Designing a minibinder for a PTS EIIA type-2 domain

The surface we are covering consists mostly of two helical stretches, flanked by loop and strand residues. It offers exposed leucine and phenylalanine side chains, a run of small serines and alanines, and a polar rim. It belongs to a PTS EIIA type-2 domain-containing protein from Companilactobacillus. Every structure and outcome here comes from computation, with no binding measured in the laboratory.

The target sequence is: MFKIFRKNHTTANIELKDNNQLSALKLAAKKAADEFNIDEQNIQSSIFASAAAGNIIIEDRAVFMFATSEKKSNVHTMTLTFKDPIAWGNDKTPIDYIIVGIFPEDSEQSTVDDMTDKITNIMHDKSSQLDDIKFNDSGLNKLNQSFTD

Our 71-residue minibinder starts as: MAEDFDLENIDPERDEDAFRRWAERLVRDQLRHLRRRGHEDATLETVAEALIAFSNDAMAPLLRDLKRRLQ

Structure prediction before any mutation:
């Protein structure tokens, strides 16, 4: 099969009927499974485990979580934005960006930490633009692509 | 795998059994992932507590009951 240039894996301006953390996590898992052709049950439990271990909150509005897959040889990212913020965690932080990093199963923690730092720095550098990017399909795609450049 | 309910439109009387089975599997699988990642403090109780915190008024009572049964 030929390698094809692919769009970033993003969905902008999502509306949940019940705007809660559980629904957002389940949606993130389904989209990751569909976008990356991964078993939904396995990626779901991996994403939920990341959330249960504690989330990395970036710029008081984004959450980064990592997941692993036996099917991947490289790090991939998926970014979702939500029309209405989700009250996230015990602090009820209003989150409107979810970033999922999908790592090879055998990734070392230093690889996860390096990607976390890179994403954190990019989000910080773009902080004044995040309100506009959140609703812009092209801008969101470019943002997500920059995480893995 | 067997999603006989819609999480965004859960009906506690109709969906209780399907939701409970899904949540139990999810809690057990999460614990397995956490322990592989070095979170040896993690227990079924702490994972279930996180799931309750993620939920809403319709789901939380079902998840509290699940937590009790898993102990």
């Amino acid at each position: 099969m030929f390698k094809i240039f692919r769009k970033n894996h993003t969905t902008a301006n999502i509306e949940l009927k019940d705007n809660n953390q559980l629904s957002a996590l389940k949606l993130a898992a389904k989209k990751a499974a569909d976008e990356f052709n991964i078993d939904e049950q396995n990626i779901q439990s991996s994403i939920f485990a990341s959330a249960a271990a504690g989330n990395i909150i970036i710029e008081d509005r984004a959450v980064f979580m990592f997941a692993t897959s036996e099917k991947k040889s490289n790090v991939h990212t998926m970014t979702l934005t939500f029309k209405d913020p989700i009250a996230w965690g015990n602090d009820k932080t209003p989150i409107d960006y979810i970033i999922v990093g999908i790592f090879p199963e055998d990734s070392e923690q230093s690889t996860v930490d390096d990607m976390t730092d890179k994403i954190t720095n990019i989000m910080h550098d773009k902080s004044s633009q995040l309100d506009d990017i959140k609703f812009n399909d092209s801008g969101l795609n470019k943002l997500n692509q920059s995480f893995t450049d | 795998m067997a999603e006989d309910f819609d999480l965004e439109n859960i009906d506690p009387e109709r969906d209780e059994d399907a939701f409970r089975r899904w949540a139990e599997r999810l809690v057990r699988d999460q614990l397995r992932h956490l322990r592989r990642r070095g979170h040896e403090d993690a227990t079924l109780e702490t994972v279930a507590e996180a799931l309750i915190a993620f939920s809403n008024d319709a789901m939380a009572p079902l998840l509290r009951d699940l937590k009790r049964r898993l102990q």

Each variant is compared with the baseline, the best design up to that point. Mutated residues always belong to the binder, and the partners they touch belong to the target.

Variant 1. We begin with H33R, in the binder's first helix, where histidine hydrogen-bonds to target S45 and rests against S45 and S46. The variant ranks far lower. No reliable complex emerges, so we have no contacts to explain why; perhaps the longer, charged side chain is hard to accommodate in this particular design.

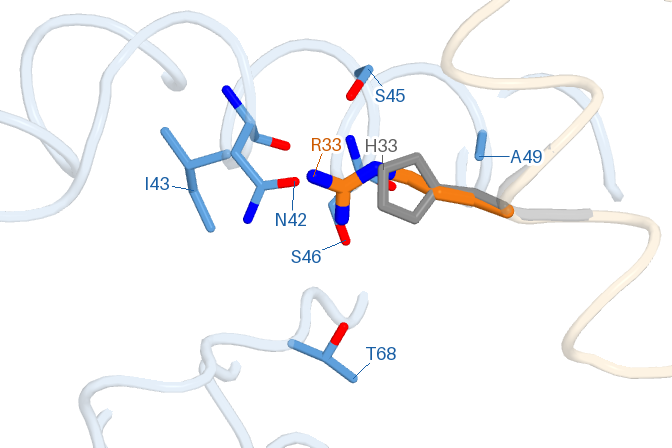
H33R near target S45 and S46, with the variant laid onto the earlier pose and the old side chain gray, the new one orange and target residues blue. In every panel, a dashed line is a polar contact in that particular model; some don't hold up in repeat predictions, and the text doesn't count them.

Variant 2. L51H changes a leucine in the second helix that leans on target F48. This is predicted to be very damaging. The binder finds no convincing placement, plausibly because histidine is too polar a partner for that phenyl ring.

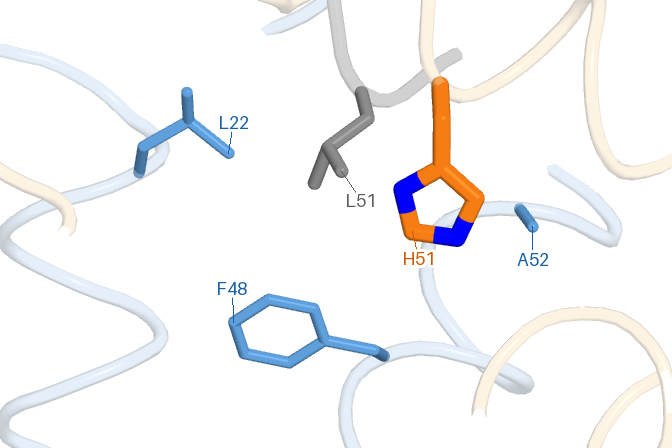
L51H with target L22, F48 and A52.

Variant 3. R25P+L26Y+R37F alters the first helix. R25 grazes target Q41, L26 lies against Q44, S45 and F48, and R37 hydrogen-bonds to S46 while resting on F66. The combination ranks far lower, with no dependable binding mode. Proline may disrupt the helix, and phenylalanine cannot make arginine's hydrogen bonds, but we cannot separate the effects.

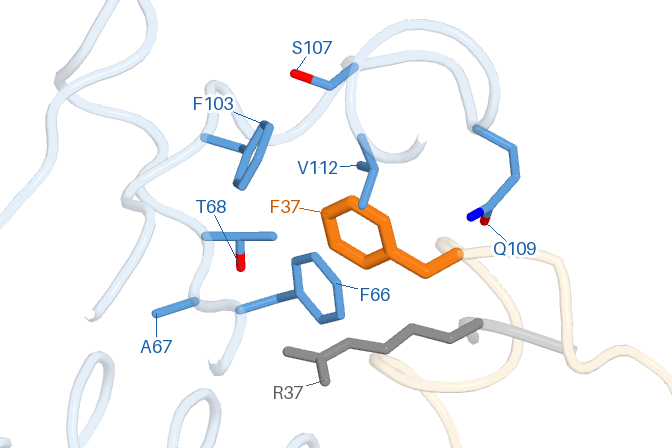
R37F with target F66, A67, T68 and F103.

Variant 4. E8Q sits in the binder's opening loop, where glutamate touches target L16 and K17 and hydrogen-bonds to the K17 backbone. It ranks far higher and becomes the baseline. Glutamine keeps those contacts and adds hydrogen bonds to the D18 backbone and to S23. The likely advantage is that its amide can donate as well as accept hydrogen bonds, without bringing a negative charge near D18.

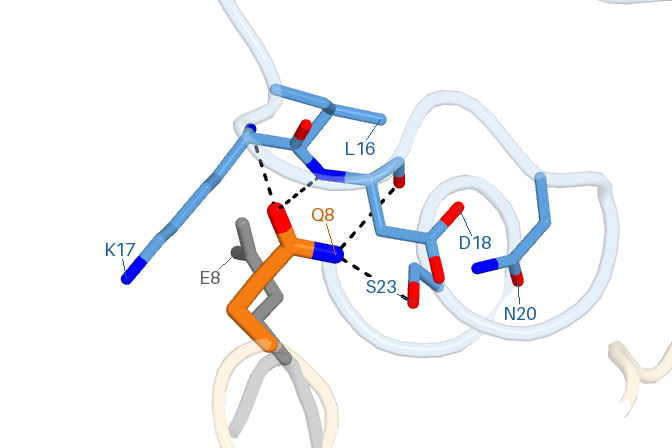
E8Q with target L16, K17, D18 and S23.

Variant 5. Next is E3V+R37L+F54E. E3 lies near the like-charged target E40, and R37 bonds to S46. F54, in the second helix, nestles among Q21, L22, L25, F48 and A51, with a backbone hydrogen bond to L22. The prediction is heavy damage, and the placement becomes uncertain. A carboxylate in that largely hydrophobic patch is one suspect, and the removal of R37 another.

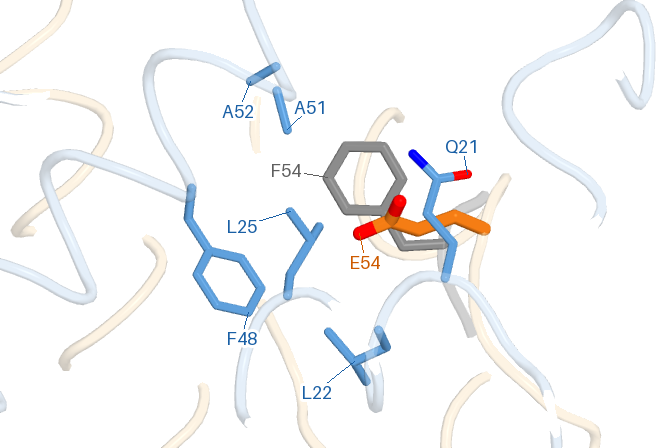
F54E with target L22, L25 and F48, the variant laid onto the earlier pose.

Variant 6. We return to H33R, now alongside Q8, with the histidine bonded to target S45 and also touching S46 and A49. Again it ranks far lower, with no trustworthy complex. Q8 evidently does not make this mutation acceptable.

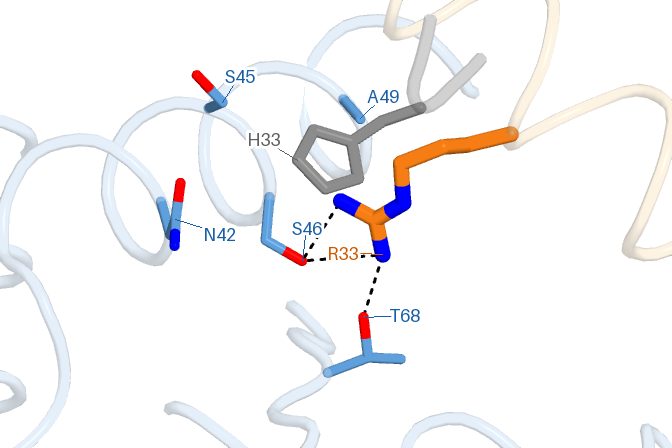
H33R with target S45, S46 and A49.

Variant 7. Q30V replaces a first-helix glutamine lying over target F48 and A49. The change is predicted to be advantageous, and we carry it forward. Valine keeps both partners and adds S45. Elsewhere, binder W22 gains a hydrogen bond to Q44 and contact with F48, and binder F54 a backbone bond to Q21. A compact, nonpolar side chain probably lets the helices settle together.

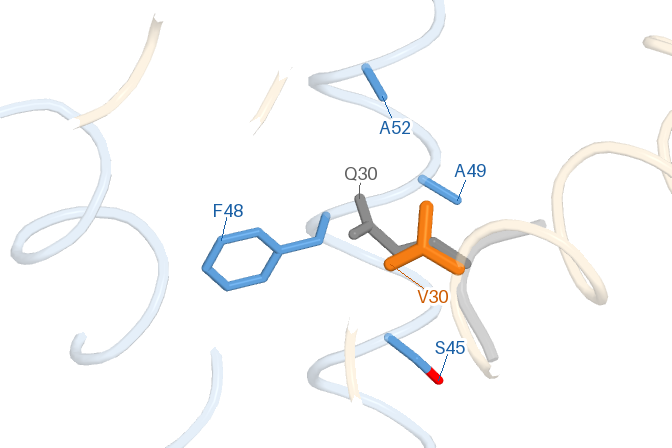
Q30V with target S45, F48 and A49.

Variant 8. F54I swaps the ring that fills the patch around target L22, L25 and F48, at a position whose backbone bonds to Q21 and L22. It ranks far lower. Isoleucine touches only Q21 and F48, the backbone bonds disappear, and binder W22 loses several partners. Hydrophobicity alone seems insufficient: branching close to the backbone may prevent the approach those bonds need.

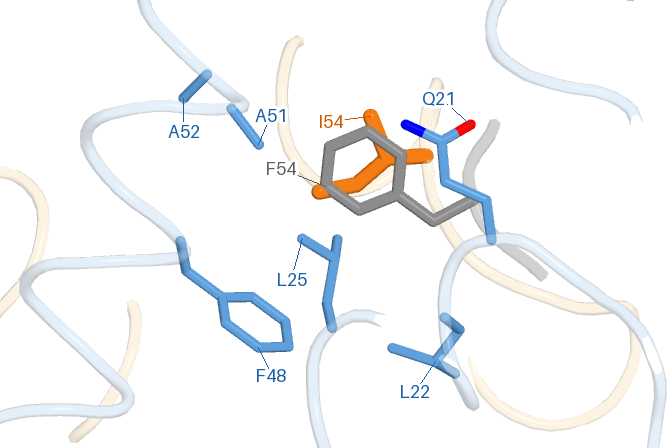
F54I with target Q21, L22, L25 and F48.

Variant 9. In L7N+H33L+L51W, the original L7 covers target L22, S23 and K26, H33 bonds to S45, and L51 meets F48. Together these are predicted to be strongly damaging. Asparagine makes no lasting contact, and leucine stays against S45 without the hydrogen bond. Tryptophan reaches L22 as well as F48, and new bonds form from binder D29 to S45 and binder R37 to T68, but these gains apparently cannot offset the losses.

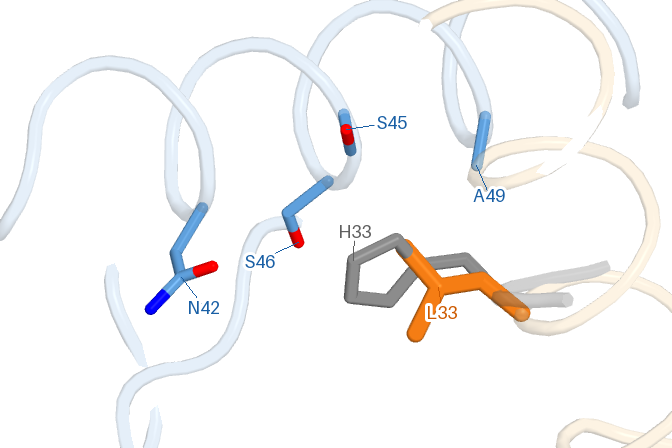
H33L with target S45, S46 and A49.

Variant 10. L34Y+R36P+R37F reworks the end of the first helix. L34 sits on target A49 and A53, R36 forms a salt bridge with E105, and R37 engages S46 and F66. The result ranks far lower. Tyrosine keeps only A49, the other two positions disengage, and binder W22 loses Q44 and F48. Stripping out both arginines while adding a helix-breaking proline probably unsettles the wider interface.

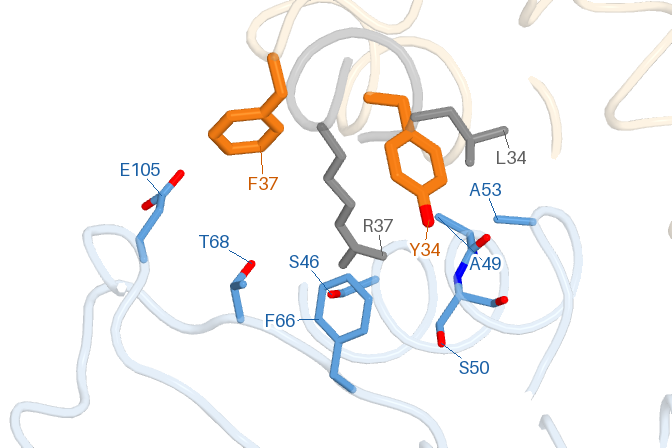
R37F and L34Y with target S46, A49, A53 and F66.

Variant 11. Now consider A2N+R37N+F54Y. A2 only brushes target Q41, R37 bonds to S46, and F54 occupies the patch beside L22. This variant ranks lower. Tyrosine preserves phenylalanine's contacts and adds hydrogen bonds to the A51 and A52 backbone, while neither asparagine holds on to the target, and binder R36 loses E105. Shortening residue 37 is a plausible cause, though it is not tested alone.

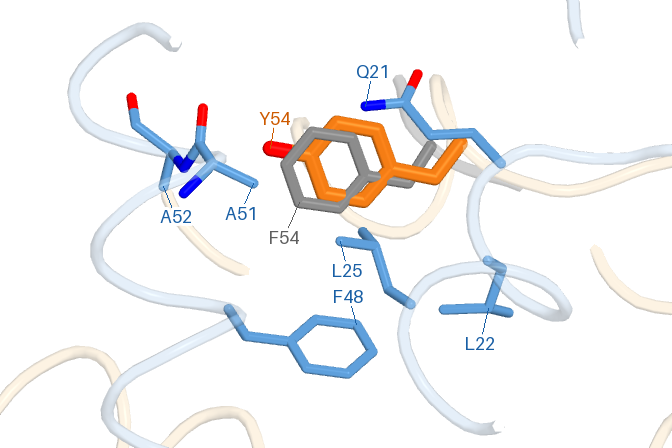
F54Y with target L22, F48, A51 and A52.

Variant 12. L26A+R36V+F54R changes the leucine over target Q44, S45 and F48, the arginine paired with E105, and the phenylalanine beside L22. Severe damage is predicted. Alanine and valine make no steady contacts, and arginine trades the Q21 and L22 backbone bonds for bonds to the A51 and A52 backbone. Polar contacts at the edge seem a poor substitute for covering the hydrophobic centre.

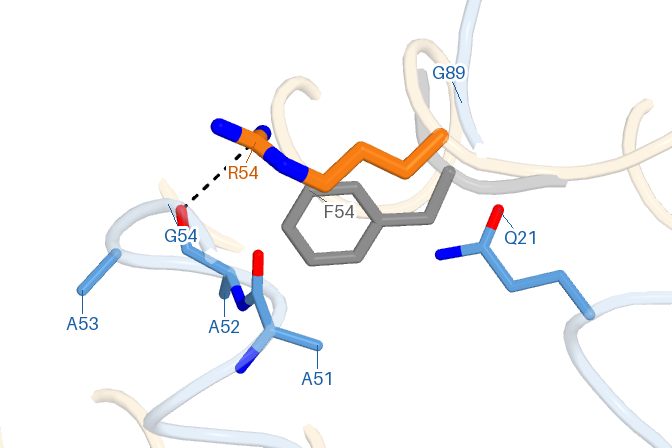
F54R with target Q21, A51 and A52, the old binder laid onto the new pose.

Variant 13. H33Y puts a larger ring where histidine bonds to target S45 and touches S46 and A49. It ranks lower. Tyrosine keeps the packing but hydrogen-bonds to T68 instead. Binder H39 loses A53, although binder E3 gains a salt bridge to K26. This suggests that a bond to T68 does not replace the one to S45.

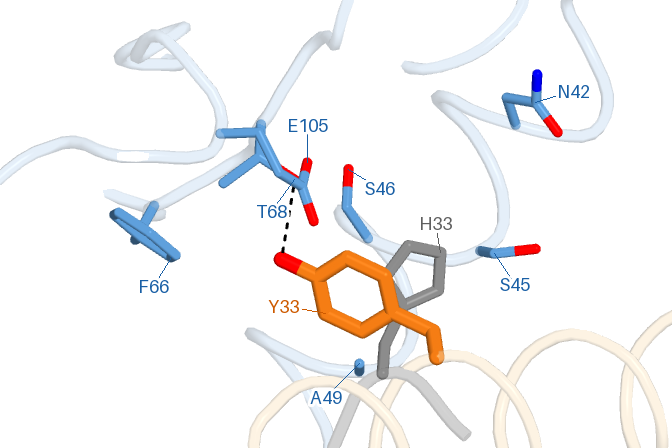
H33Y with target S45, S46, A49 and T68.

Variant 14. E3R reverses a charge near the binder's N terminus, where glutamate has no stable partner in the current baseline. It is predicted to be tolerated, ranking about the same, so we keep E3. Arginine forms a salt bridge with target D137 and backbone bonds with N13 and E15. Perhaps the cost of ordering a flexible tail cancels their benefit.

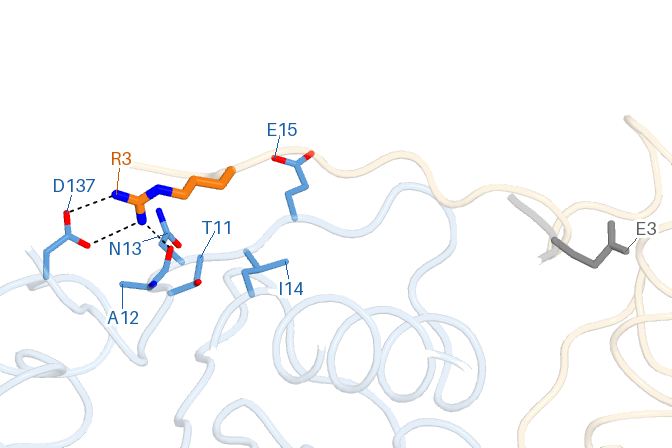
E3R with target N13, E15 and D137, the old binder laid onto the new pose.

Variant 15. W22E replaces a first-helix tryptophan that spans target L22, K26, Q44 and F48 and hydrogen-bonds to Q44. The variant ranks far lower. Glutamate finds no steady partner, the binder shifts, and binder H33 loses its bond to S45. The broad ring probably holds the binder in register across both target helices.

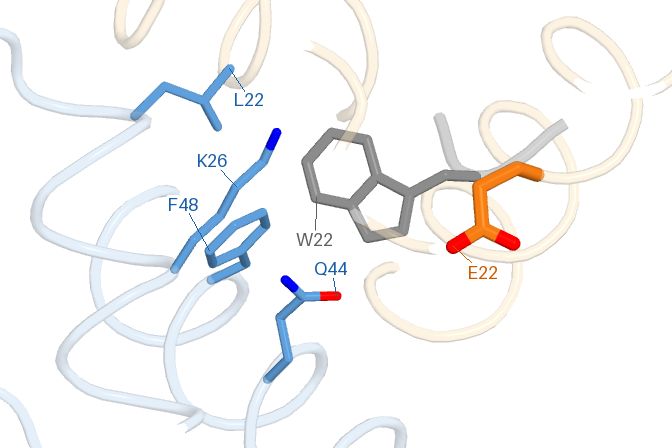
W22E with target L22, K26, Q44 and F48.

Variant 16. H33R+L51F+F54M changes the histidine at target S45, the leucine on F48 and the phenylalanine beside L22 and L25. This combination ranks higher and becomes the baseline. Arginine keeps the S45 bond and adds one to the N42 backbone, while F51 rests on F48. Methionine touches fewer residues than its predecessor but preserves the backbone bonds to Q21 and L22. Binder S55 gains L22, and binder E3 pairs with K26. Since H33R was damaging alone, its effect seems to depend on its surroundings, possibly including V30, and we cannot credit any single mutation.

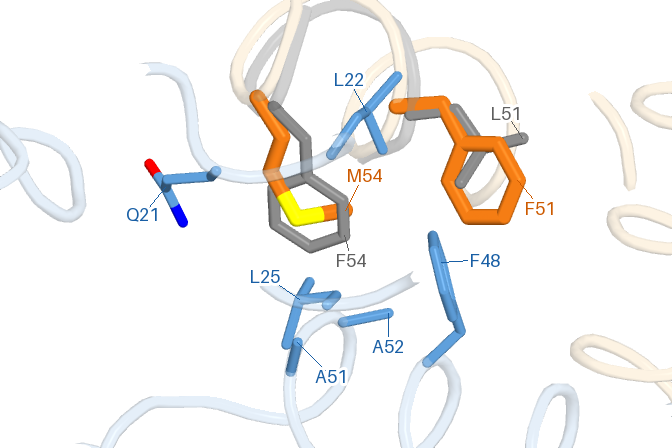
F54M and L51F with target Q21, L22 and F48.

Variant 17. S55A removes a hydroxyl from a loop residue touching target L22. The ranking is essentially unchanged, and S55 stays. Alanine scarcely reaches L22, while binder M54 gains L25 and A51 but loses its backbone bond to Q21. These changes may simply balance out.

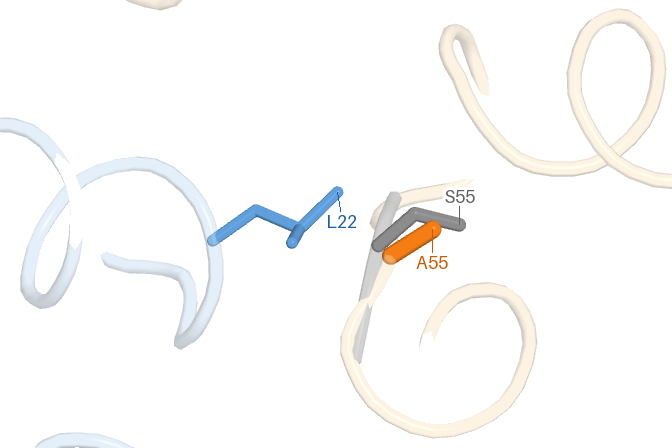
S55A with target L22.

Variant 18. With E3D+W22Y+R37E, we alter the salt bridge to target K26, the ring on K26 and Q44, and the arginine bonded to S46. The set is predicted to be damaging. Tyrosine reproduces tryptophan's contacts, and binder D4 takes over the K26 bridge, though near the like-charged E40. E37 loses S46 and only skims F66, making it the likeliest culprit without isolating it.

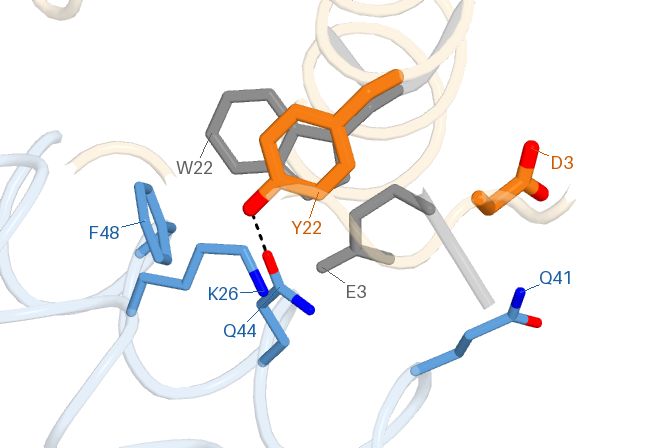
W22Y and E3D with target K26, Q41 and Q44.

Variant 19. L34F+H39N+A50I changes residues facing the target's alanines: L34 touches A49 and A53, H39 touches A53, and A50 touches A52. It ranks lower. Phenylalanine adds A52 and isoleucine retains it, but asparagine lets go of A53. Binder R37 also loses a hydrogen bond to S46, and binder E3 its salt bridge. Extra bulk over this flat patch may displace useful neighbours.

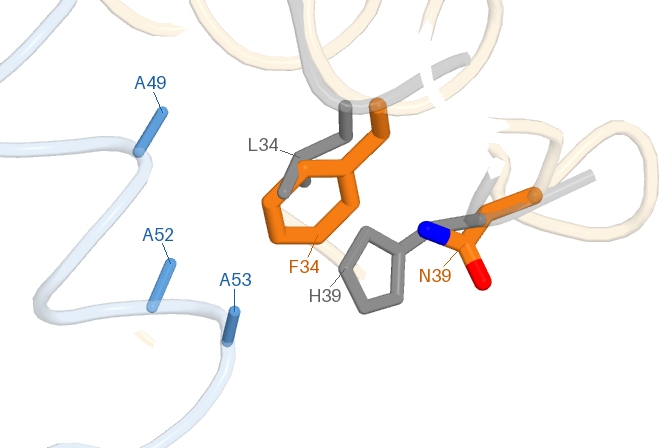
L34F and H39N with target A49, A52 and A53.

The best design carries E8Q+Q30V+H33R+L51F+F54M. It ranks far higher than the start and has a confidently predicted interface.

Its sequence is: MAEDFDLQNIDPERDEDAFRRWAERLVRDVLRRLRRRGHEDATLETVAEAFIAMSNDAMAPLLRDLKRRLQ

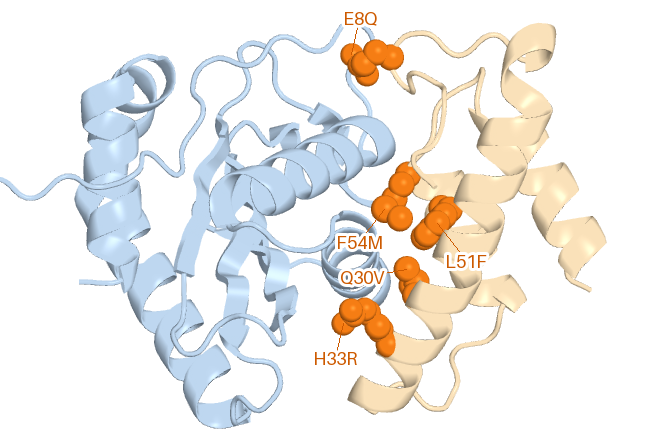
The final complex, with the target pale blue, the binder pale orange and side chains that differ from the start as orange spheres.

So what does this target want? The predictions favor nonpolar cover for target L22 and F48, supplied by binder L7, L26, a compact V30, and leucine or phenylalanine at 51, with a broad aromatic at binder 22 spanning K26 and Q44. At binder 54, they favor phenylalanine or, in the final combination, methionine, both of which preserve backbone bonding to target L22.

Around that centre, the predictions favor well-placed hydrogen bonds: a neutral amide at binder 8 for target K17, D18 and S23, a partner for target S45 at binder 33, and arginine at binder 37 for target S46. Every variant replacing that arginine ranks lower, although each carries other mutations too. Arginine at 33 is favored only in the final combination, while binder positions 3 and 55 show some freedom.

The predictions argue against charge at binder 22 or 54, isoleucine at 54 and histidine at 51, and more tentatively against proline in the first helix or extra bulk over the target's alanines. Additional contacts appear worthwhile chiefly when the central packing and hydrogen bonds survive.